User: The target is an ASCH domain-containing protein from Methanoregula sp.

Target sequence: MAPGGGVMLLFKPYHVWPIWMKEKTETRRLWKRQRAILGSRHQAQTKMYSNEYFAKLDIIEIYQQPLGAMTEQDAKAEGGYTLAQYRHVLEEINGTPWDDKQVVFVVRFEKVPFDHYGTVQQPWLTKEGLQLQNLYLNHLDAVRGACSA

Starting nanobody, numbered sequentially along the chain: QVQLVESGGGLVQAGDSLRLSCAASGRNFSDYRFGWFRQALGKEREFVAVISYSGGVKYYTDSVKGRFTISRDNAKNTVYLQMNSLKPEDTAVYYCARDDPNAFGRFNELSEYAYWGQGTQVTVSS

Predicted starting complex, target first:
Amino acid sequence: MAPGGGVMLLFKPYHVWPIWMKEKTETRRLWKRQRAILGSRHQAQTKMYSNEYFAKLDIIEIYQQPLGAMTEQDAKAEGGYTLAQYRHVLEEINGTPWDDKQVVFVVRFEKVPFDHYGTVQQPWLTKEGLQLQNLYLNHLDAVRGACSA
Amino acid sequence: QVQLVESGGGLVQAGDSLRLSCAASGRNFSDYRFGWFRQALGKEREFVAVISYSGGVKYYTDSVKGRFTISRDNAKNTVYLQMNSLKPEDTAVYYCARDDPNAFGRFNELSEYAYWGQGTQVTVSS
Repeated sequence: MAPGGGVMLLFKPYHVWPIWMKEKTETRRLWKRQRAILGSRHQAQTKMYSNEYFAKLDIIEIYQQPLGAMTEQDAKAEGGYTLAQYRHVLEEINGTPWDDKQVVFVVRFEKVPFDHYGTVQQPWLTKEGLQLQNLYLNHLDAVRGACSA
Repeated sequence: QVQLVESGGGLVQAGDSLRLSCAASGRNFSDYRFGWFRQALGKEREFVAVISYSGGVKYYTDSVKGRFTISRDNAKNTVYLQMNSLKPEDTAVYYCARDDPNAFGRFNELSEYAYWGQGTQVTVSS
């Protein structure tokens, strides 16, 4: 199977929970060229070179945006952040300073419903799933602390 | 077991409108996207339209954009295709199809759909 239609999207573990809860519906990527395909279904994974995925995502919109054009609503759609918080998170993920002129690909998606995840219908109710909720909440607390300092 | 039953086809004249319905049985109608495909005599089955789980995302093949509208009513487990300004080129058997959750291709591919209706004939005379 060609990876073009099946290109996986890699996420930080702390983004699993908000994707499951449909609070994270977008991801911004510093791709040199578009790697997601409009209208295709992609696996969402936290580990490269793994057979495991935590969600299936249907790509519903792709566009380019300079980072300086982001709104508070965009930051919320990235995982429940304020814009200031998201700037901090993106700098940590990418290892580069925020630049208002940096153009990124914005990939908007719908999460395929729970009954499509292997043998586990509601992974967010499992012990492992609830640990991922804690990971997300702890991440938000850390980001809030970093932004108030 | 899922069953899809199309209705609303018929013989009409160019410029007329028709509304197709697809009644879906089975559980969790709102968890699936649905598509309409069509097959003219002697041709391959082709994509017409798709509607997402929420009803908020819709795609159409270019030849029907602006004329056809896909919609869904989750309370009635039904998908619709409103076909306006019909042309003789729209003559085909129209099939309703339900998403295969384990497929990882694009919405316009036949292999993306696990269940199919028997089809309803639409014939557009000039």

Reply: Every structure and binding outcome here is a prediction from a modeled interface, not a measurement.

User: In the first round, does D31L+D99L+P101F make the nanobody stickier to the target?

Reply: No, it is predicted to be far less sticky, with no reliable pose. In the starting binder, CDR1's D31 rests on target P113. In CDR3, D99 forms a salt bridge with target R41, and P101's backbone hydrogen-bonds to target R41 and K56. Leucine cannot pair with a charge, a plausible cost, though any of the replacements could contribute.

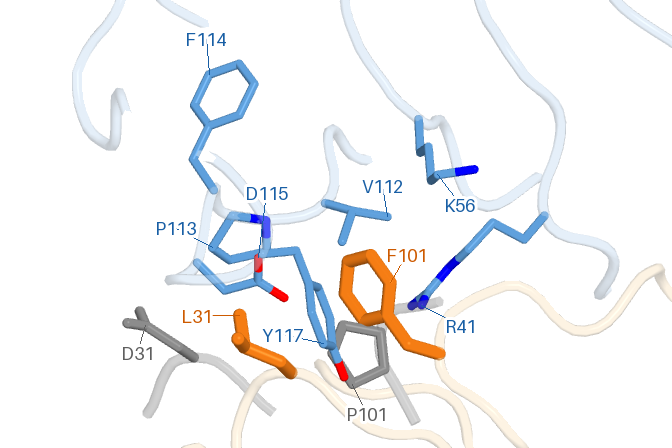
P101F and D31L near target R41, K56 and P113, with old side chains gray, new ones orange and target residues blue. Each close-up shows one of several predicted models, with close polar atoms joined by dashes; only those that persist from model to model count as bonds in the text.

User: Does Y32Q+Y59M make it a weaker binder?

Reply: Yes, far weaker in the prediction, again without a dependable pose. Binder Y32 only grazes target D115, while CDR2's Y59 hydrogen-bonds to the backbone of target I60. Methionine lacks the hydroxyl for that bond, and losing both rings may also unsettle the loops.

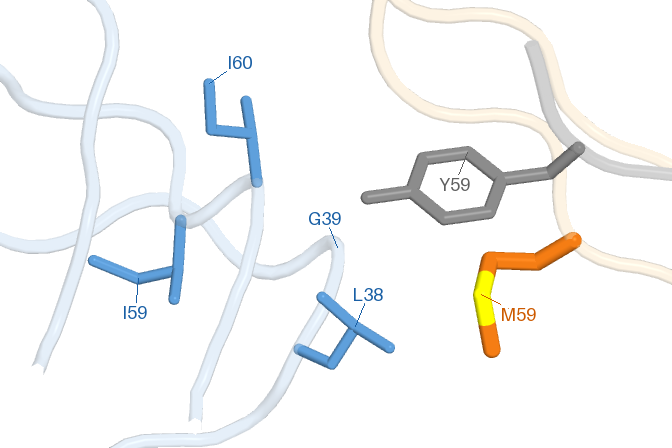
Y59M near target L38, G39, I59 and I60.

User: Determine whether binding rises after G56R+F104L.

Reply: Yes, predicted binding rises, and this becomes the incumbent. In CDR3, leucine lies against target R41, Q43 and K56 as phenylalanine did, and neither glycine nor arginine at binder position 56 holds a steady contact. The contacts do not explain the gain.

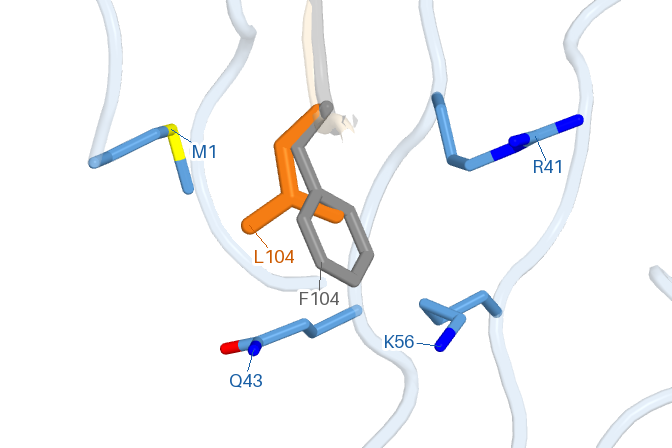
F104L near target R41, Q43 and K56.

User: Would S52R+Y59F+D100S impair recognition of the target?

Reply: Yes, severely, according to the model. Binder R52 gains salt bridges to target D58 and E110, which serine hardly reached. But F59 trades the bond to target I60 for packing on target L38 and G39, and S100 loses the backbone bond to target R41. Binder S54, P101 and N102 also lose hydrogen bonds, so the new charge pairs seem to come at the surrounding network's expense.

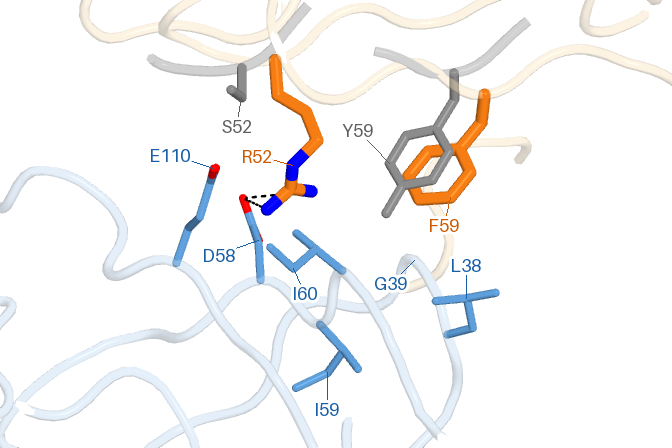
S52R and Y59F near target L38, D58, I60 and E110.

User: Does L104I alone make the incumbent stickier?

Reply: No, it is predicted to be much less sticky. Leucine packs against target R41, Q43 and K56, whereas isoleucine merely brushes target G5 and R41. The two are equal in size, so branching next to the backbone probably gives the wrong shape for this spot.

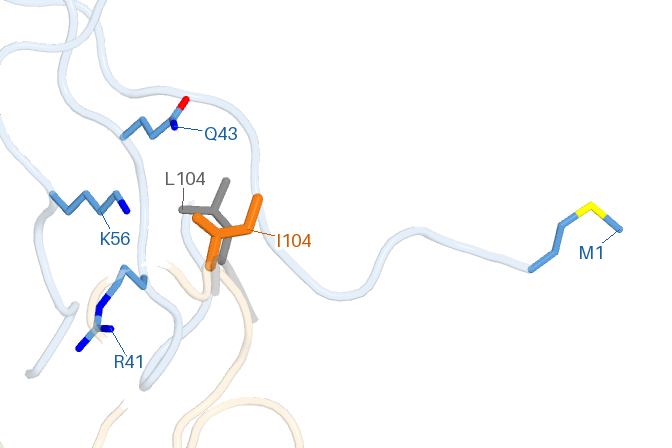
L104I near target R41, Q43 and K56.

User: Does L104F+F107Y weaken binding?

Reply: No, predicted binding is about unchanged, and the incumbent stays. Binder F104 keeps leucine's partners and adds target H42 and Y53. In CDR3, Y107 keeps the packing and backbone-to-backbone bond with target G39. The extra contacts bring no evident benefit.

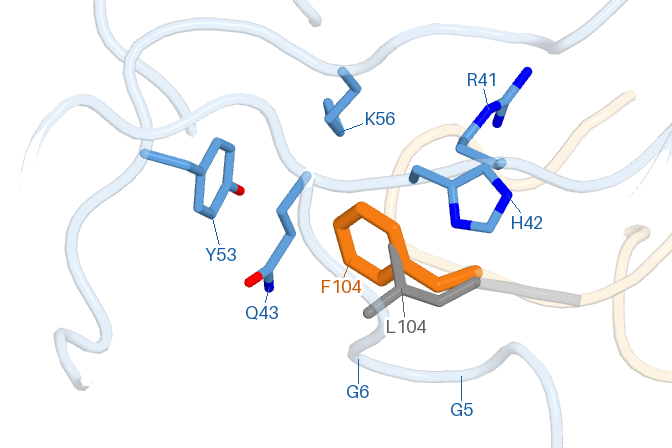
L104F near target R41, H42, Q43, Y53 and K56.

User: Determine whether binding rises after Y32F+G105E+E109M.

Reply: No, it is predicted to fall. Binder residue 32 shifts from target F114 to H116, and residue 109 has no steady contact either way. Binder G105's backbone bond to target R41 disappears, as does P101's, although binder E112 gains a salt bridge there. Glycine may allow a close approach that glutamate prevents.

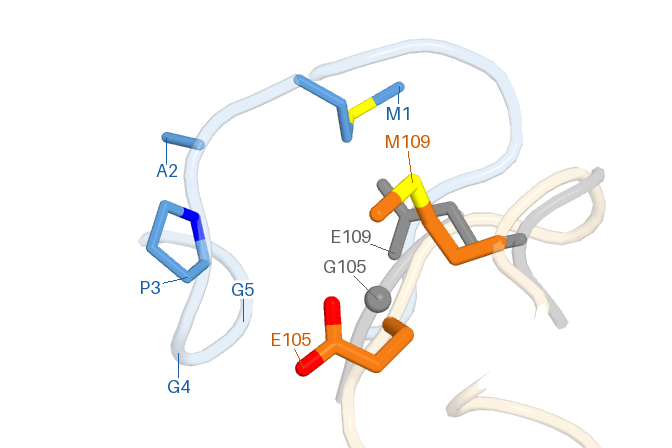
G105E and E109M near target P3, G4 and G5.

User: Would S52N impair recognition?

Reply: No, predicted recognition improves, making this the incumbent. In CDR2, serine scarcely reaches target E110, while the slightly longer asparagine hydrogen-bonds to it. With only one replacement, that bond is the likely reason.

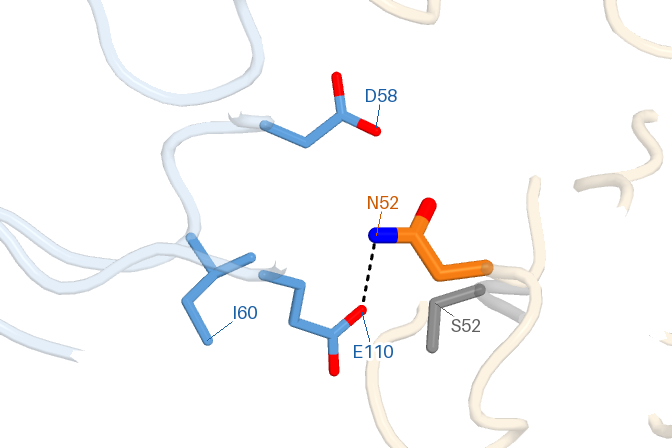
S52N near target D58, I60 and E110.

User: Does Y53R+Y59G+D99R make the binder stickier?

Reply: No, the prediction is far less sticky, with no trustworthy pose. The incumbent's Y53, in CDR2, hydrogen-bonds to target D58 and the E110 backbone and lies against target E110, K111 and P113, while its Y59 makes only glancing contact. Besides removing both rings, this round turns binder D99 into a positive charge that may repel target R41.

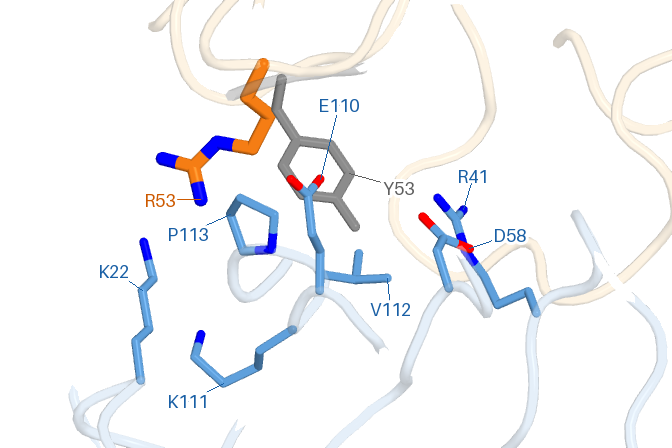
Y53R overlaid on the incumbent's pose, near target D58, E110, K111 and P113.

User: Does N102A+R106M make it a weaker binder?

Reply: Yes, much weaker in the model. In CDR3, A102 bonds to target K56 through its backbone but lacks asparagine's polar side chain. Binder M106 packs on target I37, G39 and S40 but loses arginine's bond to the target L38 backbone. Binder S54 lets go of target E110, while binder Y53 gains a bond to target R41. Greasy packing seems a poor exchange for these polar groups.

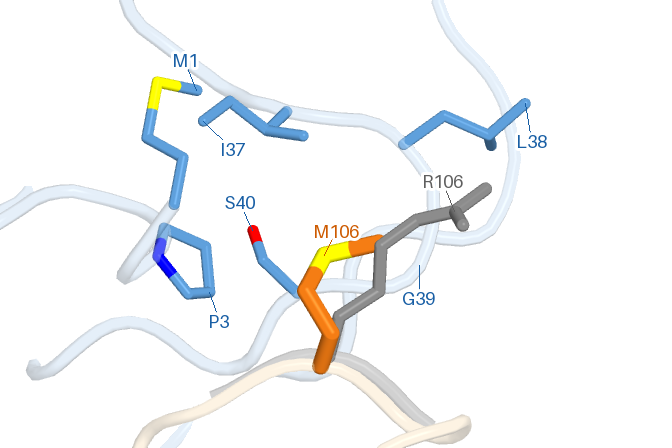
R106M near target I37, L38, G39 and S40.

User: Determine whether binding rises after D31S+N102D+A103S.

Reply: Yes, it is predicted to rise, giving a new incumbent. Binder D102 turns the hydrogen bond with target K56 into a salt bridge. Binder S31 adds target F114 to its contact with P113, and binder N28 settles on target F114 and V120. Residue 103 still only skims target R41. Charge pairing and closer CDR1 packing could both help.

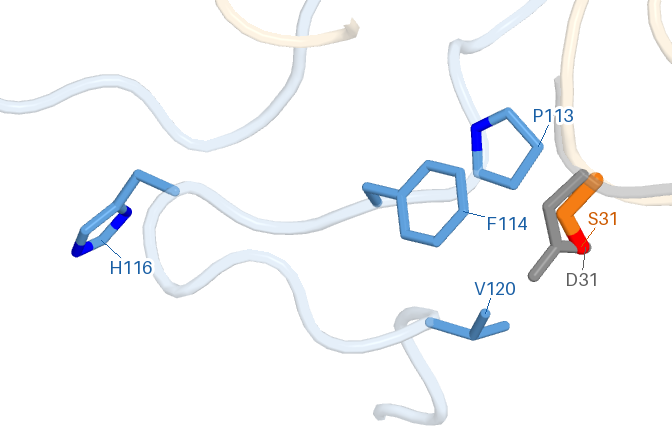
D31S near target P113, F114 and V120.

User: Would S31G+Y32R+Y59E impair recognition?

Reply: Yes, predicted recognition is badly impaired, and no convincing pose emerges. Binder S31 and Y32 both lean on target F114, a nonpolar surface that glycine and arginine may cover poorly. Binder Y59 was only lightly engaged, but its replacement could matter too.

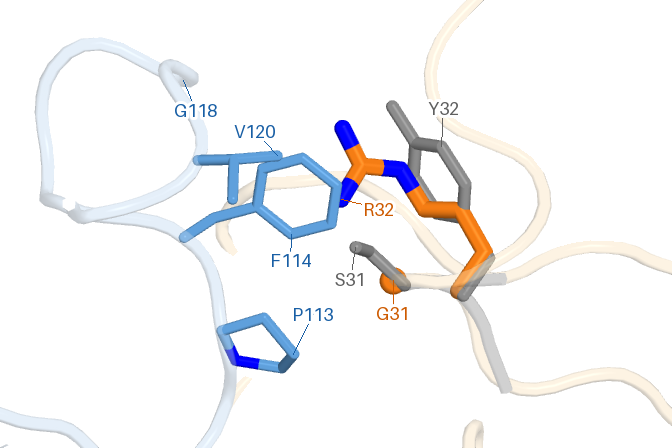
S31G and Y32R overlaid on the incumbent's pose, near target P113, F114 and V120.

User: Does R56K+S103A+L104P make it stickier?

Reply: No, it is expected to be far less sticky. Binder residues 56 and 103 have little contact before or after. Proline gives up L104's packing on target P3, R41, Q43 and K56, just grazing target S40 and R41, and binder N28 leaves target F114. Position 104 is the likeliest cause, given the isoleucine result.

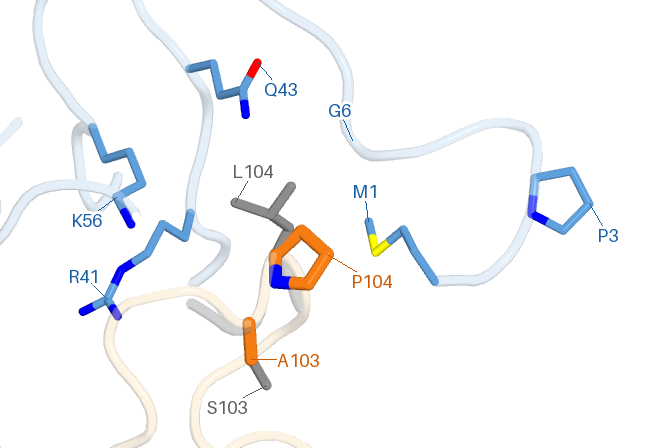
L104P and S103A near target P3, R41, Q43 and K56.

User: Does Y53W+S54T+V57N weaken binding?

Reply: Yes, the model has it weaker. Binder W53 still packs on target V112 and P113 but loses tyrosine's bonds to target D58 and the E110 backbone. Binder T54 loses serine's bond to target E110. Binder N57 stays on target I60 and gains a bond to E110, apparently too little to compensate.

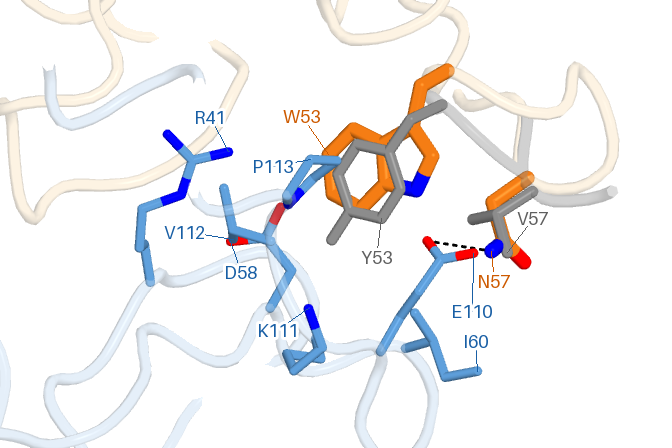
Y53W and V57N near target D58, I60, E110 and P113.

User: Determine whether binding rises after S31T+D100H+L104I.

Reply: No, predicted binding falls steeply, leaving no reliable pose. Binder S31 sat on target P113 and F114, and D100's backbone bonded to target R41. L104I was very costly alone and may suffice to explain this, so the other replacements cannot be judged.

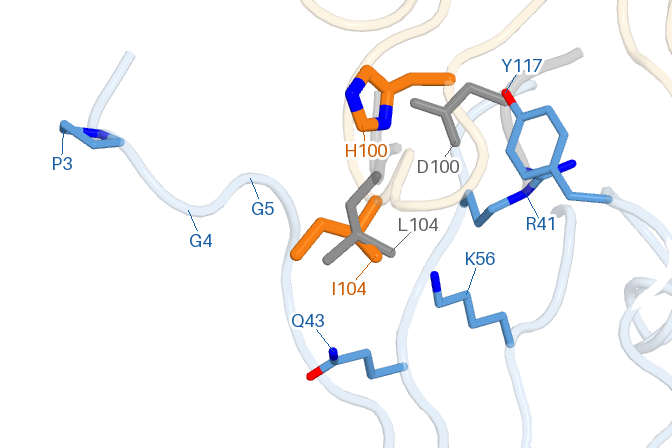
L104I and D100H near target R41, Q43 and K56.

User: Would R56Q+L104F+F107Y impair recognition?

Reply: Yes, in the prediction it does. Binder Q56 loses arginine's faint touch on target E110, F104 swaps target P3 for H42, and Y107 keeps its hold on target G39. Binder N28 also leaves target V120. L104F+F107Y was neutral earlier, which hints that binder R56 matters, though the incumbent has changed since.

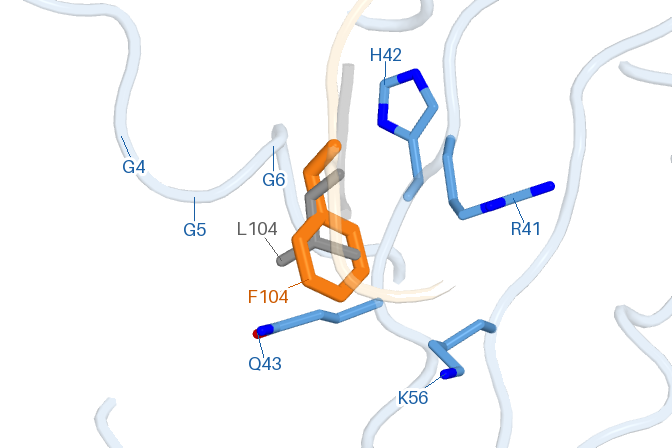
L104F near target R41, H42, Q43 and K56.

User: Does S31D+N52S+S103Y make the binder stickier?

Reply: No, it is predicted to be much less sticky. Binder D31 loses target F114, S52 loses the bond to target E110, and binder N28 and Y53 shed contacts too. Binder Y103, Y53 and E112 gain interactions with target R41, but these apparently cannot offset undoing two replacements carried forward from earlier rounds.

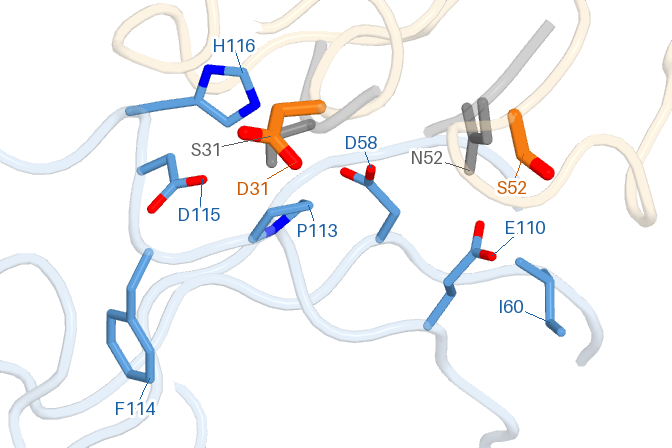
S31D and N52S near target E110, P113 and F114.

User: Which design is best overall?

Reply: The incumbent from round eleven, carrying D31S+S52N+G56R+N102D+A103S+F104L. It has a confidently modeled interface and is predicted to bind far better than the start.

Its sequence: QVQLVESGGGLVQAGDSLRLSCAASGRNFSSYRFGWFRQALGKEREFVAVINYSGRVKYYTDSVKGRFTISRDNAKNTVYLQMNSLKPEDTAVYYCARDDPDSLGRFNELSEYAYWGQGTQVTVSS

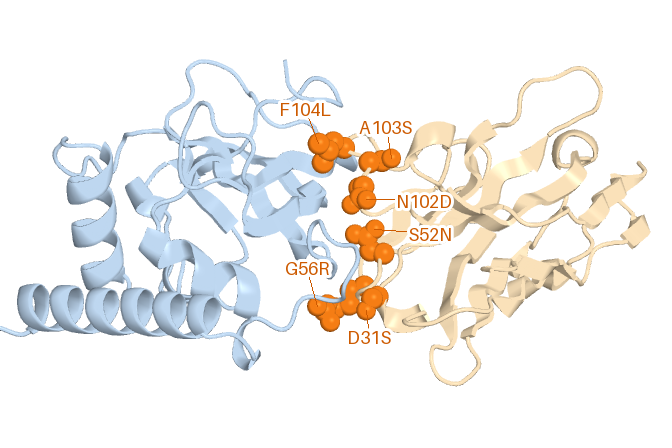
The final complex, with the target pale blue, the binder pale orange and side chains that differ from the start as orange spheres.

User: What does this target want from a binder?

Reply: In CDR3, the predictions favor acidic D99 and D102 facing target R41 and K56, and backbone bonds from D100, G105 and F107 to target R41 and G39. Binder R106 supplies a polar link to the target L38 backbone. Position 104 suits leucine, and sometimes tolerates phenylalanine.

In CDR2, they favor compact hydrogen-bond donors, N52 and S54, at target E110. Binder Y53 both packs and bonds to target D58, which also pairs with binder R33. In CDR1, small neutral S31 joins N28 and aromatic Y32 around target F114.

The predictions disfavor isoleucine at binder 104 most clearly. Proline there, glutamate at 105, and any replacement of Y53, Y59 or D99 also fare poorly, though only in combinations. New contacts, even salt bridges, tend not to pay when existing hydrogen bonds are lost.